The target was the mini-circle protein from Microbacteriaceae, or possibly one domain of it, and the binder was a 69-residue minibinder.

Target sequence: MTIPKDLLLATLGAQRRRVLDTLDGLPTEALTRSAVPSGWSPLGMVRHLTLDVERFWFQGVVAGEALDLPTDDEVWHPSPFPSRRQILDDHEAAAARSDRIIESTALDARPSSRALALYPWAPDRSLLETVLHVITETATHAGHLDVGRELVDGHQHLVLTEFTDGS

Starting binder: DEFKRALAEALAEYFSASNRRAKERIYEEVAEVDDDDERRERLRELLEEEGVSERSADRLIEAVFRALR

The predicted pose of the binder on its target:
Amino acid sequence: MTIPKDLLLATLGAQRRRVLDTLDGLPTEALTRSAVPSGWSPLGMVRHLTLDVERFWFQGVVAGEALDLPTDDEVWHPSPFPSRRQILDDHEAAAARSDRIIESTALDARPSSRALALYPWAPDRSLLETVLHVITETATHAGHLDVGRELVDGHQHLVLTEFTDGS
Amino acid sequence: DEFKRALAEALAEYFSASNRRAKERIYEEVAEVDDDDERRERLRELLEEEGVSERSADRLIEAVFRALR
């Protein structure tokens, strides 16, 4: 029995879309400031998902590319903050590269010896395990953004259920 | 080095999301330590700095050394 890559890609894509949807309608000031004690901003979270999640796992660990990723502080709290447009474009580009890497790599493939030498702290896991981890992390952060959005302006993303008309 | 792989696997299992830099830092600080008592002490210090409870730190440290047996 084979797990279809299109289902994995669709599931990950849906989580990425949830993340981006939480930003709609927020003014720029709200996108770069924290509404939570832990200190993350919405755009800082998108940068984290782009750099520490999408690029690290797929370009770095799966594809074996030597990455020059920013420090934690530079990811979460860049000074100056790049524009909303630049941050969203970077995320979209990273997501597109992730999808190409997933499409071109066997689900049971493990990181190459080169990749593990570059990232010795990375676990030796299959592509499937890596994709499931990235889906889980992205969905978790979408939930963080949902709560953060509610704190800013009361918008309740994905907490309402649609009523189905009975026939 | 079996210790280094056990360390990487235990960190990945314990630190699930959003802690990539913490995992990297802890690995880099401990991977070069050769003494088991020093490994345990250094791991505990670094995990505490990351806000990991004493009980959770003990579980992670035990998982590393259990994997070596």
């Amino acid at each position: 029995m084979t797990i279809p890559k299109d289902l994995l890609l669709a599931t990950l894509g849906a989580q990425r879309r949830r993340v981006l949807d939480t930003l709609d309608g927020l003014p720029t000031e709200a996108l770069t400031r924290s509404a939570v004690p832990s200190g993350w901003s919405p755009l800082g979270m998108v940068r984290h998902l782009t750099l520490d999640v999408e690029r690290f796992w797929f370009q770095g660990v799966v594809a074996g590319e030597a990455l020059d990723l920013p420090t934690d502080d530079e990811v979460w709290h860049p000074s100056p903050f790049p524009s909303r447009r630049q941050i969203l474009d970077d995320h979209e580009a990273a997501a597109a590269r992730s999808d190409r890497i997933i499409e071109s790599t066997a689900l049971d493939a493990r990181p190459s010896s080169r990749a593990l030498a570059l990232y010795p702290w990375a676990p030796d896991r299959s592509l499937l395990e890596t994709v499931l981890h990235v889906i889980t992390e992205t969905a978790t952060h979408a939930g963080h953004l949902d709560v953060g959005r509610e704190l800013v302006d009361g918008h309740q993303h994905l907490v309402l259920t649609e009523f189905t008309d009975g026939s | 080095d079996e210790f280094k792989r056990a360390l990487a696997e235990a960190l990945a299992e314990y630190f699930s999301a959003s802690n990539r830099r913490a995992k990297e830092r802890i690995y880099e600080e401990v991977a070069e330590v050769d003494d088991d008592d020093e490994r345990r002490e250094r791991l505990r210090e670094l995990l505490e700095e990351e806000g990991v409870s004493e009980r959770s730190a003990d579980r992670l440290i035990e998982a590393v050394f259990r994997a070596l047996r």

The site on the target combined helical residues, including His48, Asp52, Phe56 and Asp72, with loops spanning Leu69 to Thr71 and Pro120 to Arg125. All structures and binding effects described here were computed rather than measured. Each design made one substitution in the running best, initially the starting binder, and was compared with it.

## Design 1: Arg21 to histidine

Histidine in place of Arg21, in the binder's second helix, was predicted to be neutral. Arginine had hydrogen-bonded to the backbone of target Leu69 and Pro70 and rested against Asp72. Histidine instead lay against Thr71 and Asp72 and bonded to the Asp72 backbone, apparently an even trade. The running best kept arginine.

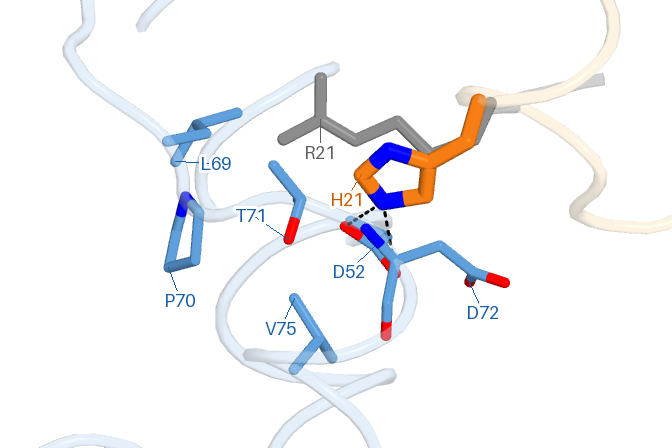
Histidine (orange) in place of Arg21 (gray), with target residues in blue, including Leu69, Pro70, Thr71 and Asp72. Throughout, dashed lines are the polar contacts of just the one model drawn; the discussion ignores those that don't recur across predictions.

## Design 2: Glu9 to isoleucine

With isoleucine in place of Glu9, in the first helix, predicted binding was essentially unchanged. Glutamate had touched target Pro123, hydrogen-bonded to the Asp124 backbone and formed a salt bridge with Arg125. Isoleucine kept only the nonpolar proline contact, but the binder's Glu13 took over the salt bridge, which may have compensated. Glu9 stayed.

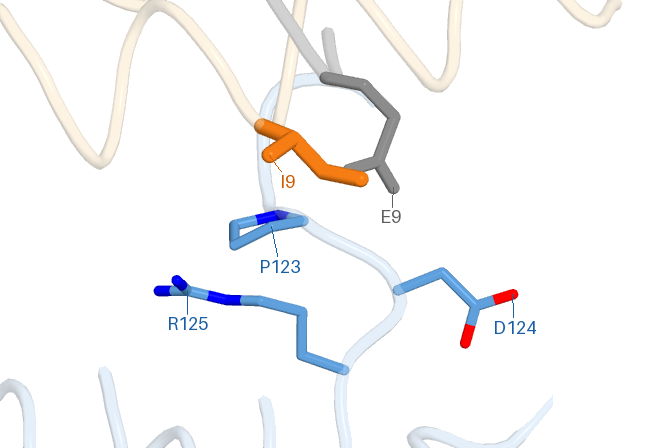
Isoleucine in place of Glu9, beside target Pro123, Asp124 and Arg125.

## Design 3: Arg5 to glutamate

Glutamate in place of Arg5, in the first helix, was predicted to destabilize the complex, and no reliable pose emerged. Arginine had hydrogen-bonded to the backbone of target Pro120 and Ala122. Backbone carbonyls need a donor, which a carboxylate cannot supply, and this probably explained the loss.

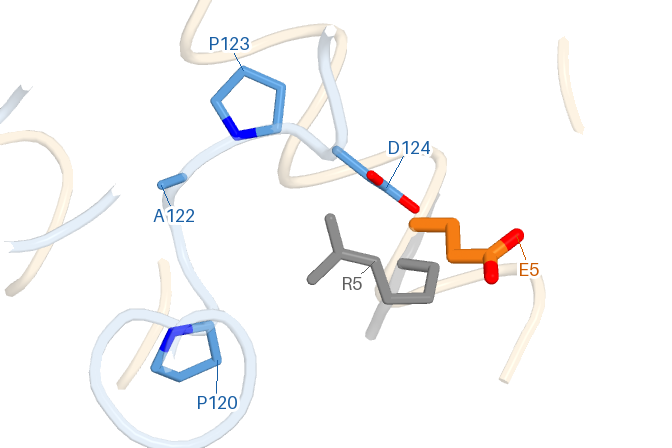
Glutamate in place of Arg5, near target Pro120, Ala122, Pro123 and Asp124.

## Design 4: Ser16 to glycine

Glycine in place of Ser16, in the loop between the first two helices, was predicted to be deleterious, leaving the binder's placement uncertain. Serine had no consistent contact with the target, so the contacts did not explain the result. Glycine may have loosened the loop at this point.

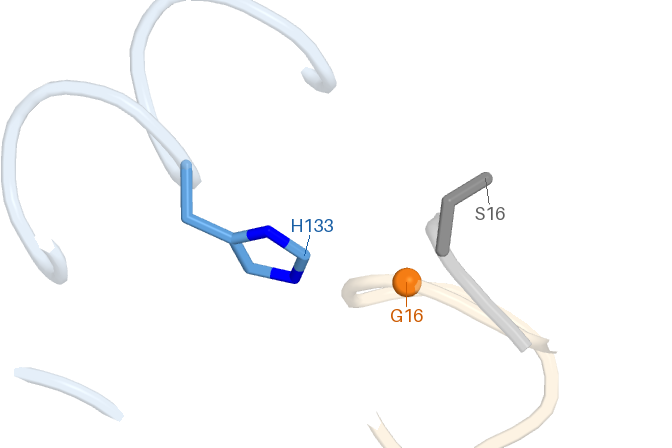
Glycine in place of Ser16, with target His133.

## Design 5: Tyr27 to glutamine

Glutamine in place of Tyr27, in the second helix, sharply reduced predicted binding. The tyrosine ring had lain against target Pro120 and Trp121, whereas the variant could not be placed with confidence. Proline and tryptophan both pair well with aromatic faces, and a flexible polar amide was probably a poor substitute.

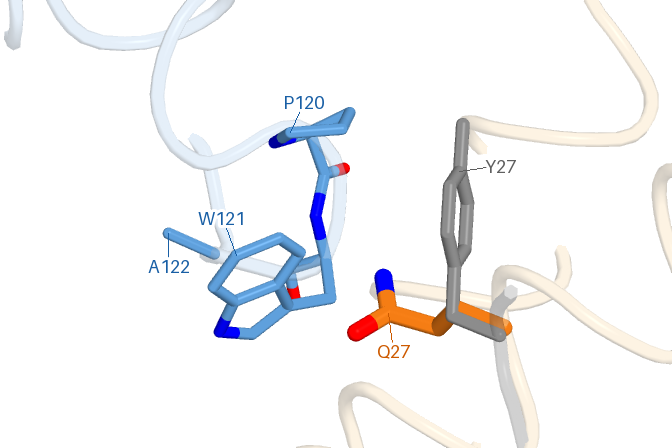
Glutamine in place of Tyr27, laid onto the earlier pose beside target Pro120, Trp121 and Ala122.

## Design 6: Arg5 to lysine

Lysine in place of Arg5 was predicted to be deleterious, and its pose was unreliable. Positive charge alone was therefore not enough. Arginine's broad guanidinium group could reach the backbone of both target Pro120 and Ala122, a span that lysine's single amino group would probably struggle to cover.

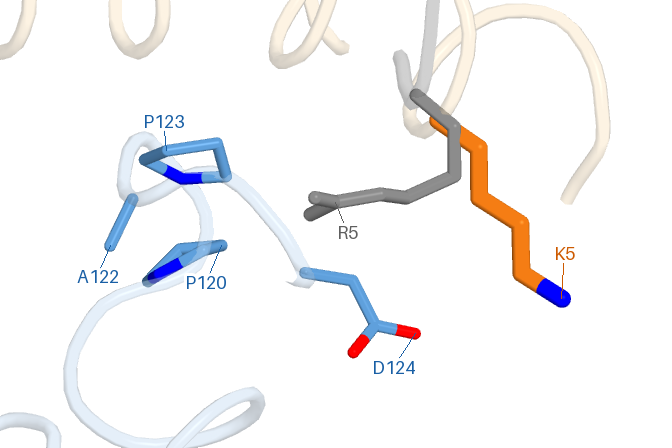
Lysine in place of Arg5, near target Pro120, Ala122, Pro123 and Asp124.

## Design 7: Glu24 to methionine

Methionine in place of Glu24, in the second helix, left predicted binding about the same and was not adopted. Both side chains rested against target Trp121. This suggested that the contact relied on a stretch of methylene groups rather than on the acidic tip.

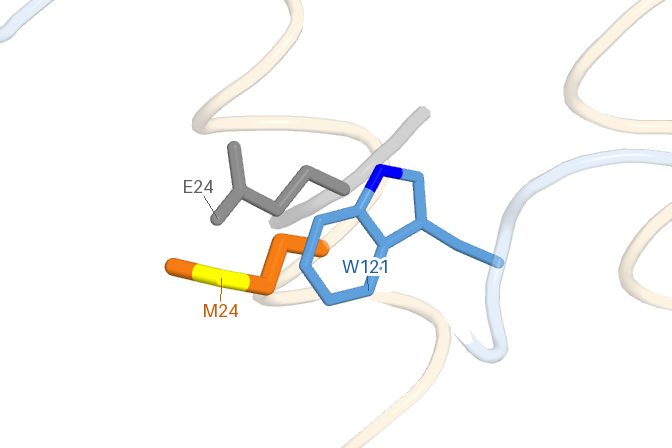
Methionine in place of Glu24, beside target Trp121.

## Design 8: Glu28 to proline

Proline in place of Glu28, also in the second helix, was predicted to be neutral, although proline often strains helices. Glutamate had only grazed target Trp121, so there was little to lose when that contact lapsed. Elsewhere, binder Glu13 gained a salt bridge with target Arg125, while binder Arg21 lost its bond to the Leu69 backbone. Glu28 was retained.

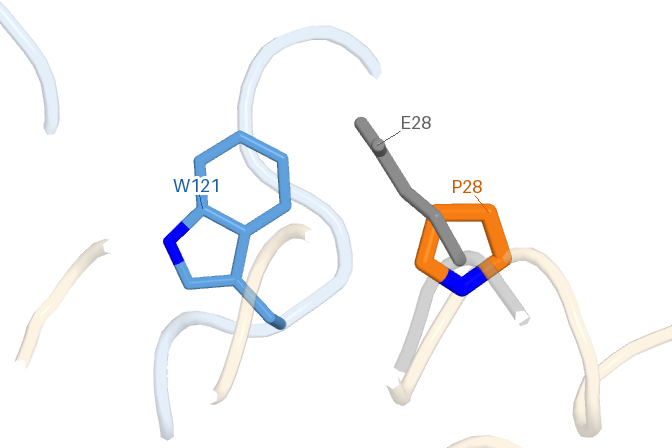
Proline in place of Glu28, with target Trp121.

## Design 9: Glu9 to arginine

Arginine in place of Glu9 reduced predicted binding and yielded no trustworthy pose. Glutamate had paired with target Arg125 and bonded to the Asp124 backbone. Reversing the charge presumably turned the attraction to Arg125 into repulsion.

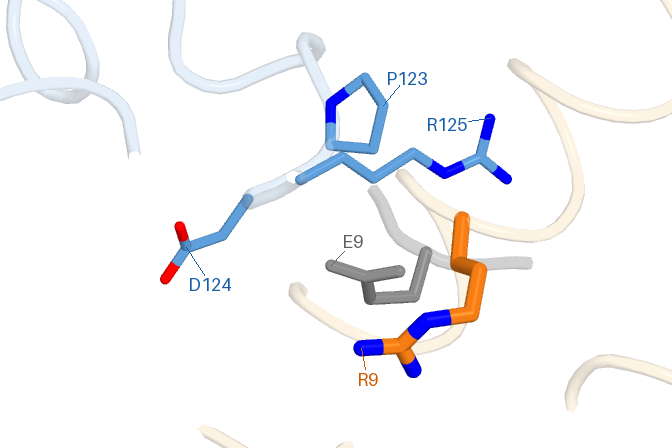
Arginine in place of Glu9, near target Pro123, Asp124 and Arg125.

## Design 10: Tyr27 to leucine

Leucine in place of Tyr27 was predicted to destabilize the complex, though less severely than glutamine, and the pose was again doubtful. Hydrophobicity seemed to supply only part of what target Pro120 and Trp121 needed, since branched leucine lacks tyrosine's reach and flat face.

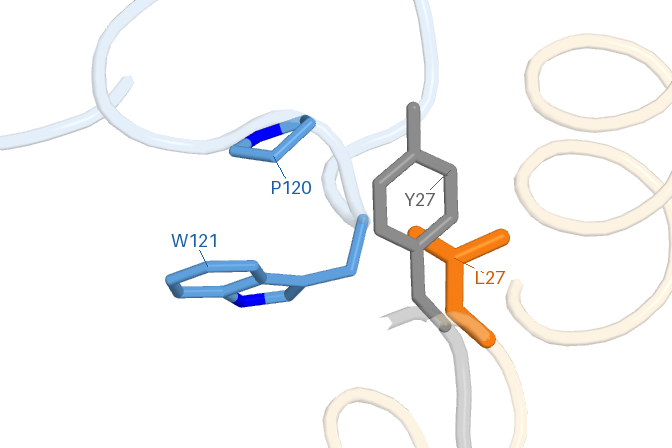
Leucine in place of Tyr27, beside target Pro120 and Trp121.

## Design 11: Glu24 to aspartate

Aspartate in place of Glu24 was predicted to be strongly deleterious, with no dependable binding arrangement. Being one methylene shorter, it would offer target Trp121 less nonpolar surface and hold its charge closer to the binder's helix. Together with the methionine result, this suggested that length mattered here.

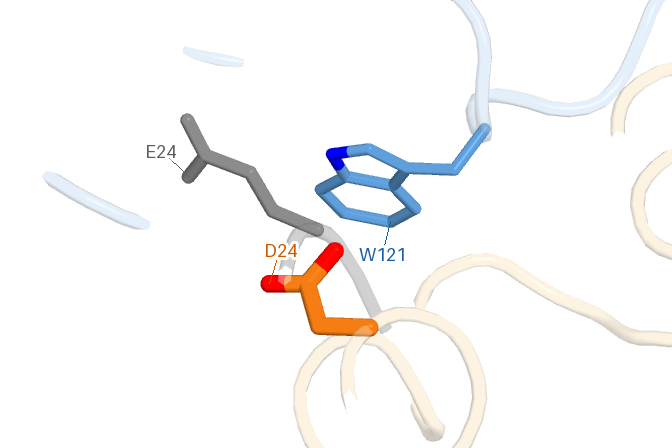
Aspartate in place of Glu24, beside target Trp121.

## Design 12: Arg20 to histidine

With histidine in place of Arg20, in the second helix, predicted binding was greatly improved, and this design became the running best. Arginine had touched target Asp52 and Phe56 and formed a salt bridge with Asp52. Histidine gave up the salt bridge but still touched both residues, bonded to the Asp52 backbone and added contact with Trp121. Binder Asn19 also came to rest against target Asp72. A compact ring able to form hydrogen bonds apparently suited this mixed acidic and aromatic patch better than a long, charged chain.

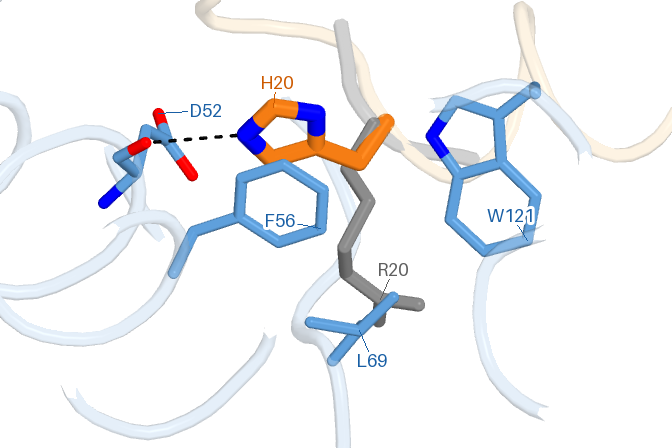
Histidine in place of Arg20, with the old binder laid onto the new pose, among target Asp52, Phe56, Leu69 and Trp121.

## Design 13: Ala17 to glycine

Glycine in place of Ala17, in the loop before the second helix, was predicted to be beneficial and joined His20 in the running best. Both residues merely brushed target His48, so the contacts offered no explanation. Glycine may have eased a backbone turn that alanine adopted less readily.

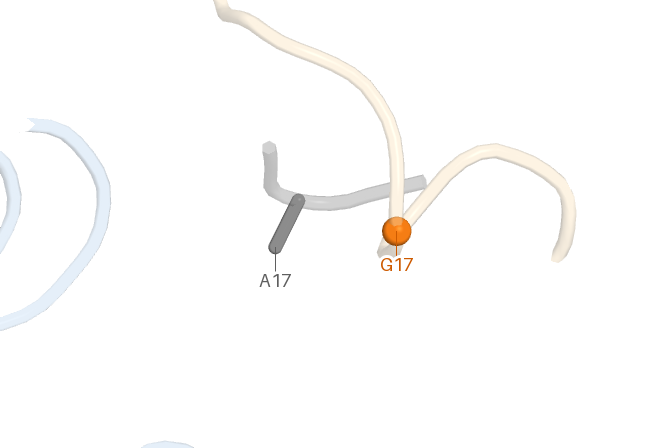
Glycine in place of Ala17, with the old binder laid onto the new pose and no target residue close enough to draw.

## Design 14: Glu24 to lysine

Lysine in place of Glu24 was predicted to stabilize the complex and was carried forward. Like glutamate and methionine, it lay against target Trp121. Its long chain preserved that contact, and its positive charge may have suited the electron-rich ring and the acidic residues of the site.

Other contacts shifted too, so the gain could not be pinned on one interaction. Binder Arg5 and Glu9 regained bonds to the backbone of target Ala122 and Asp124, respectively, and binder Asn19 moved from target Asp72 to His48. Binder His20 lost its bond to the Asp52 backbone and a contact with Trp57.

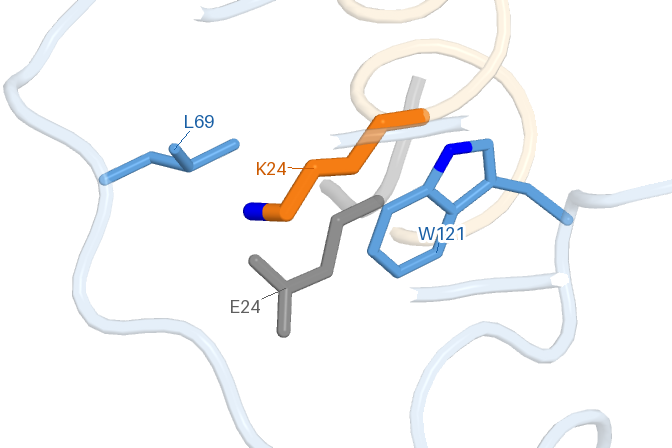
Lysine in place of Glu24, with target Leu69 and Trp121.

## Design 15: Glu9 to asparagine

Asparagine in place of Glu9 greatly reduced predicted binding. It kept the bond to the target's Asp124 backbone but lost both the Pro123 contact and the Arg125 salt bridge, while binder His20 lost a hydrogen bond to Asp52. Isoleucine, in an earlier background, had kept the proline contact and been tolerated, suggesting that this contact mattered more than the backbone bond.

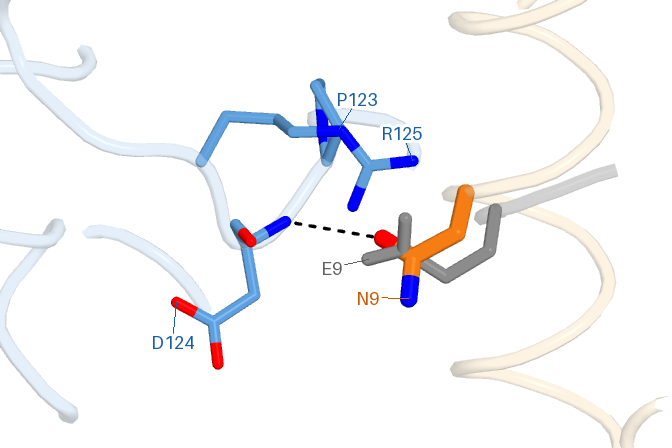
Asparagine in place of Glu9, near target Pro123, Asp124 and Arg125.

## Design 16: Arg42 to alanine

Alanine in place of Arg42, in the third helix, was predicted to be neutral and was not kept. Neither residue made lasting contact with the target, consistent with a position outside the interface.

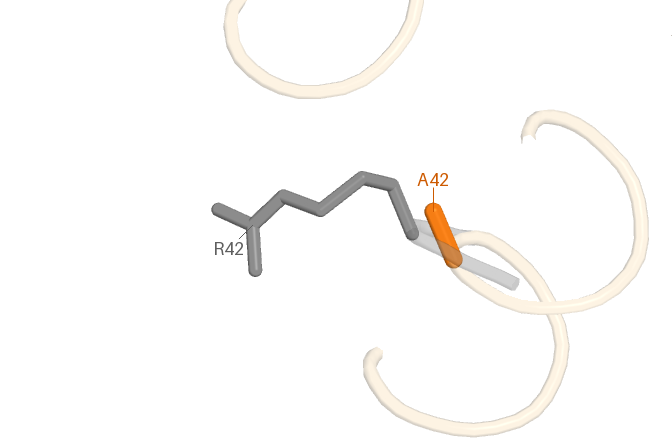
Alanine in place of Arg42, with no target residue close enough to draw.

## Design 17: Arg5 to glutamine

Glutamine in place of Arg5 was predicted to be strongly deleterious. Arginine's bonds to the backbone of target Pro120 and Ala122 disappeared, and no persistent contact replaced them. Glutamine can donate hydrogen bonds, but it probably lacked the reach and geometry to bridge this loop.

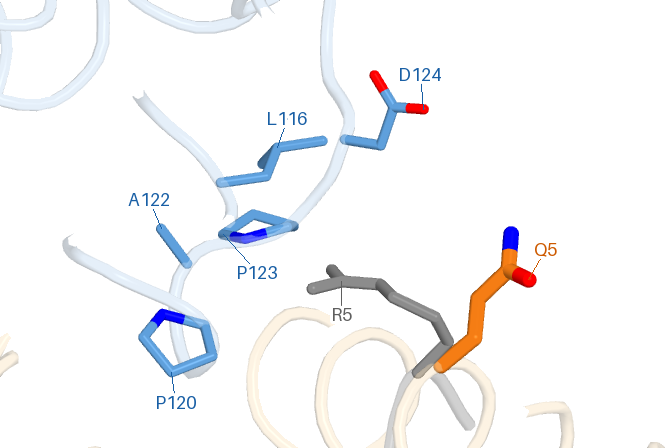
Glutamine in place of Arg5, near target Leu116, Pro120, Ala122, Pro123 and Asp124.

## The overall best

Design 14, carrying Gly17, His20 and Lys24, was the overall best. Its interface was confidently modelled, and predicted binding was greatly improved over the start.

Final binder: DEFKRALAEALAEYFSGSNHRAKKRIYEEVAEVDDDDERRERLRELLEEEGVSERSADRLIEAVFRALR

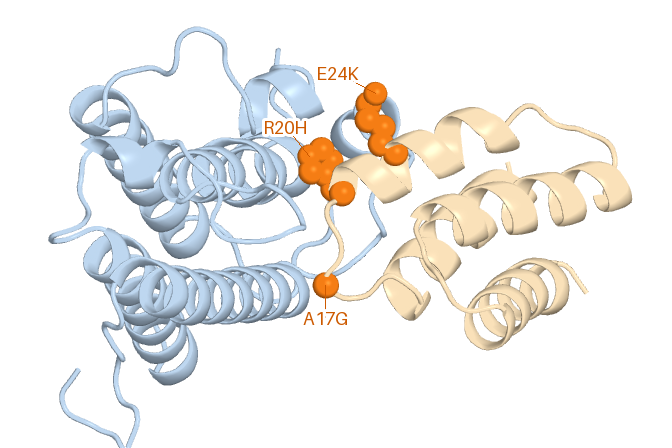
The final complex, with the target pale blue, the binder pale orange and the substituted side chains as orange spheres.

The predictions favored a binder that gripped the target's Pro120 to Arg125 loop with two helices. From the first, Arg5 bonded to the loop's backbone, Ala8 touched Trp121, Ala12 touched Pro123, and Glu9 combined contact with Pro123 and a salt bridge to Arg125. From the second, target Trp121 was best served by an aromatic ring at position 27, a long side chain at 24, preferably lysine, and histidine at 20, which also engaged target Asp52 and Phe56. Binder Arg21 completed the interface with salt bridges to target Asp52 and Asp72, though histidine had been tolerated there in the starting binder.

In the connecting loop, the predictions favored glycine at position 17 but not at 16. They also argued against replacing Arg5, even with lysine, against arginine or asparagine at 9, against shortening position 24 to aspartate, and against giving up the ring at 27.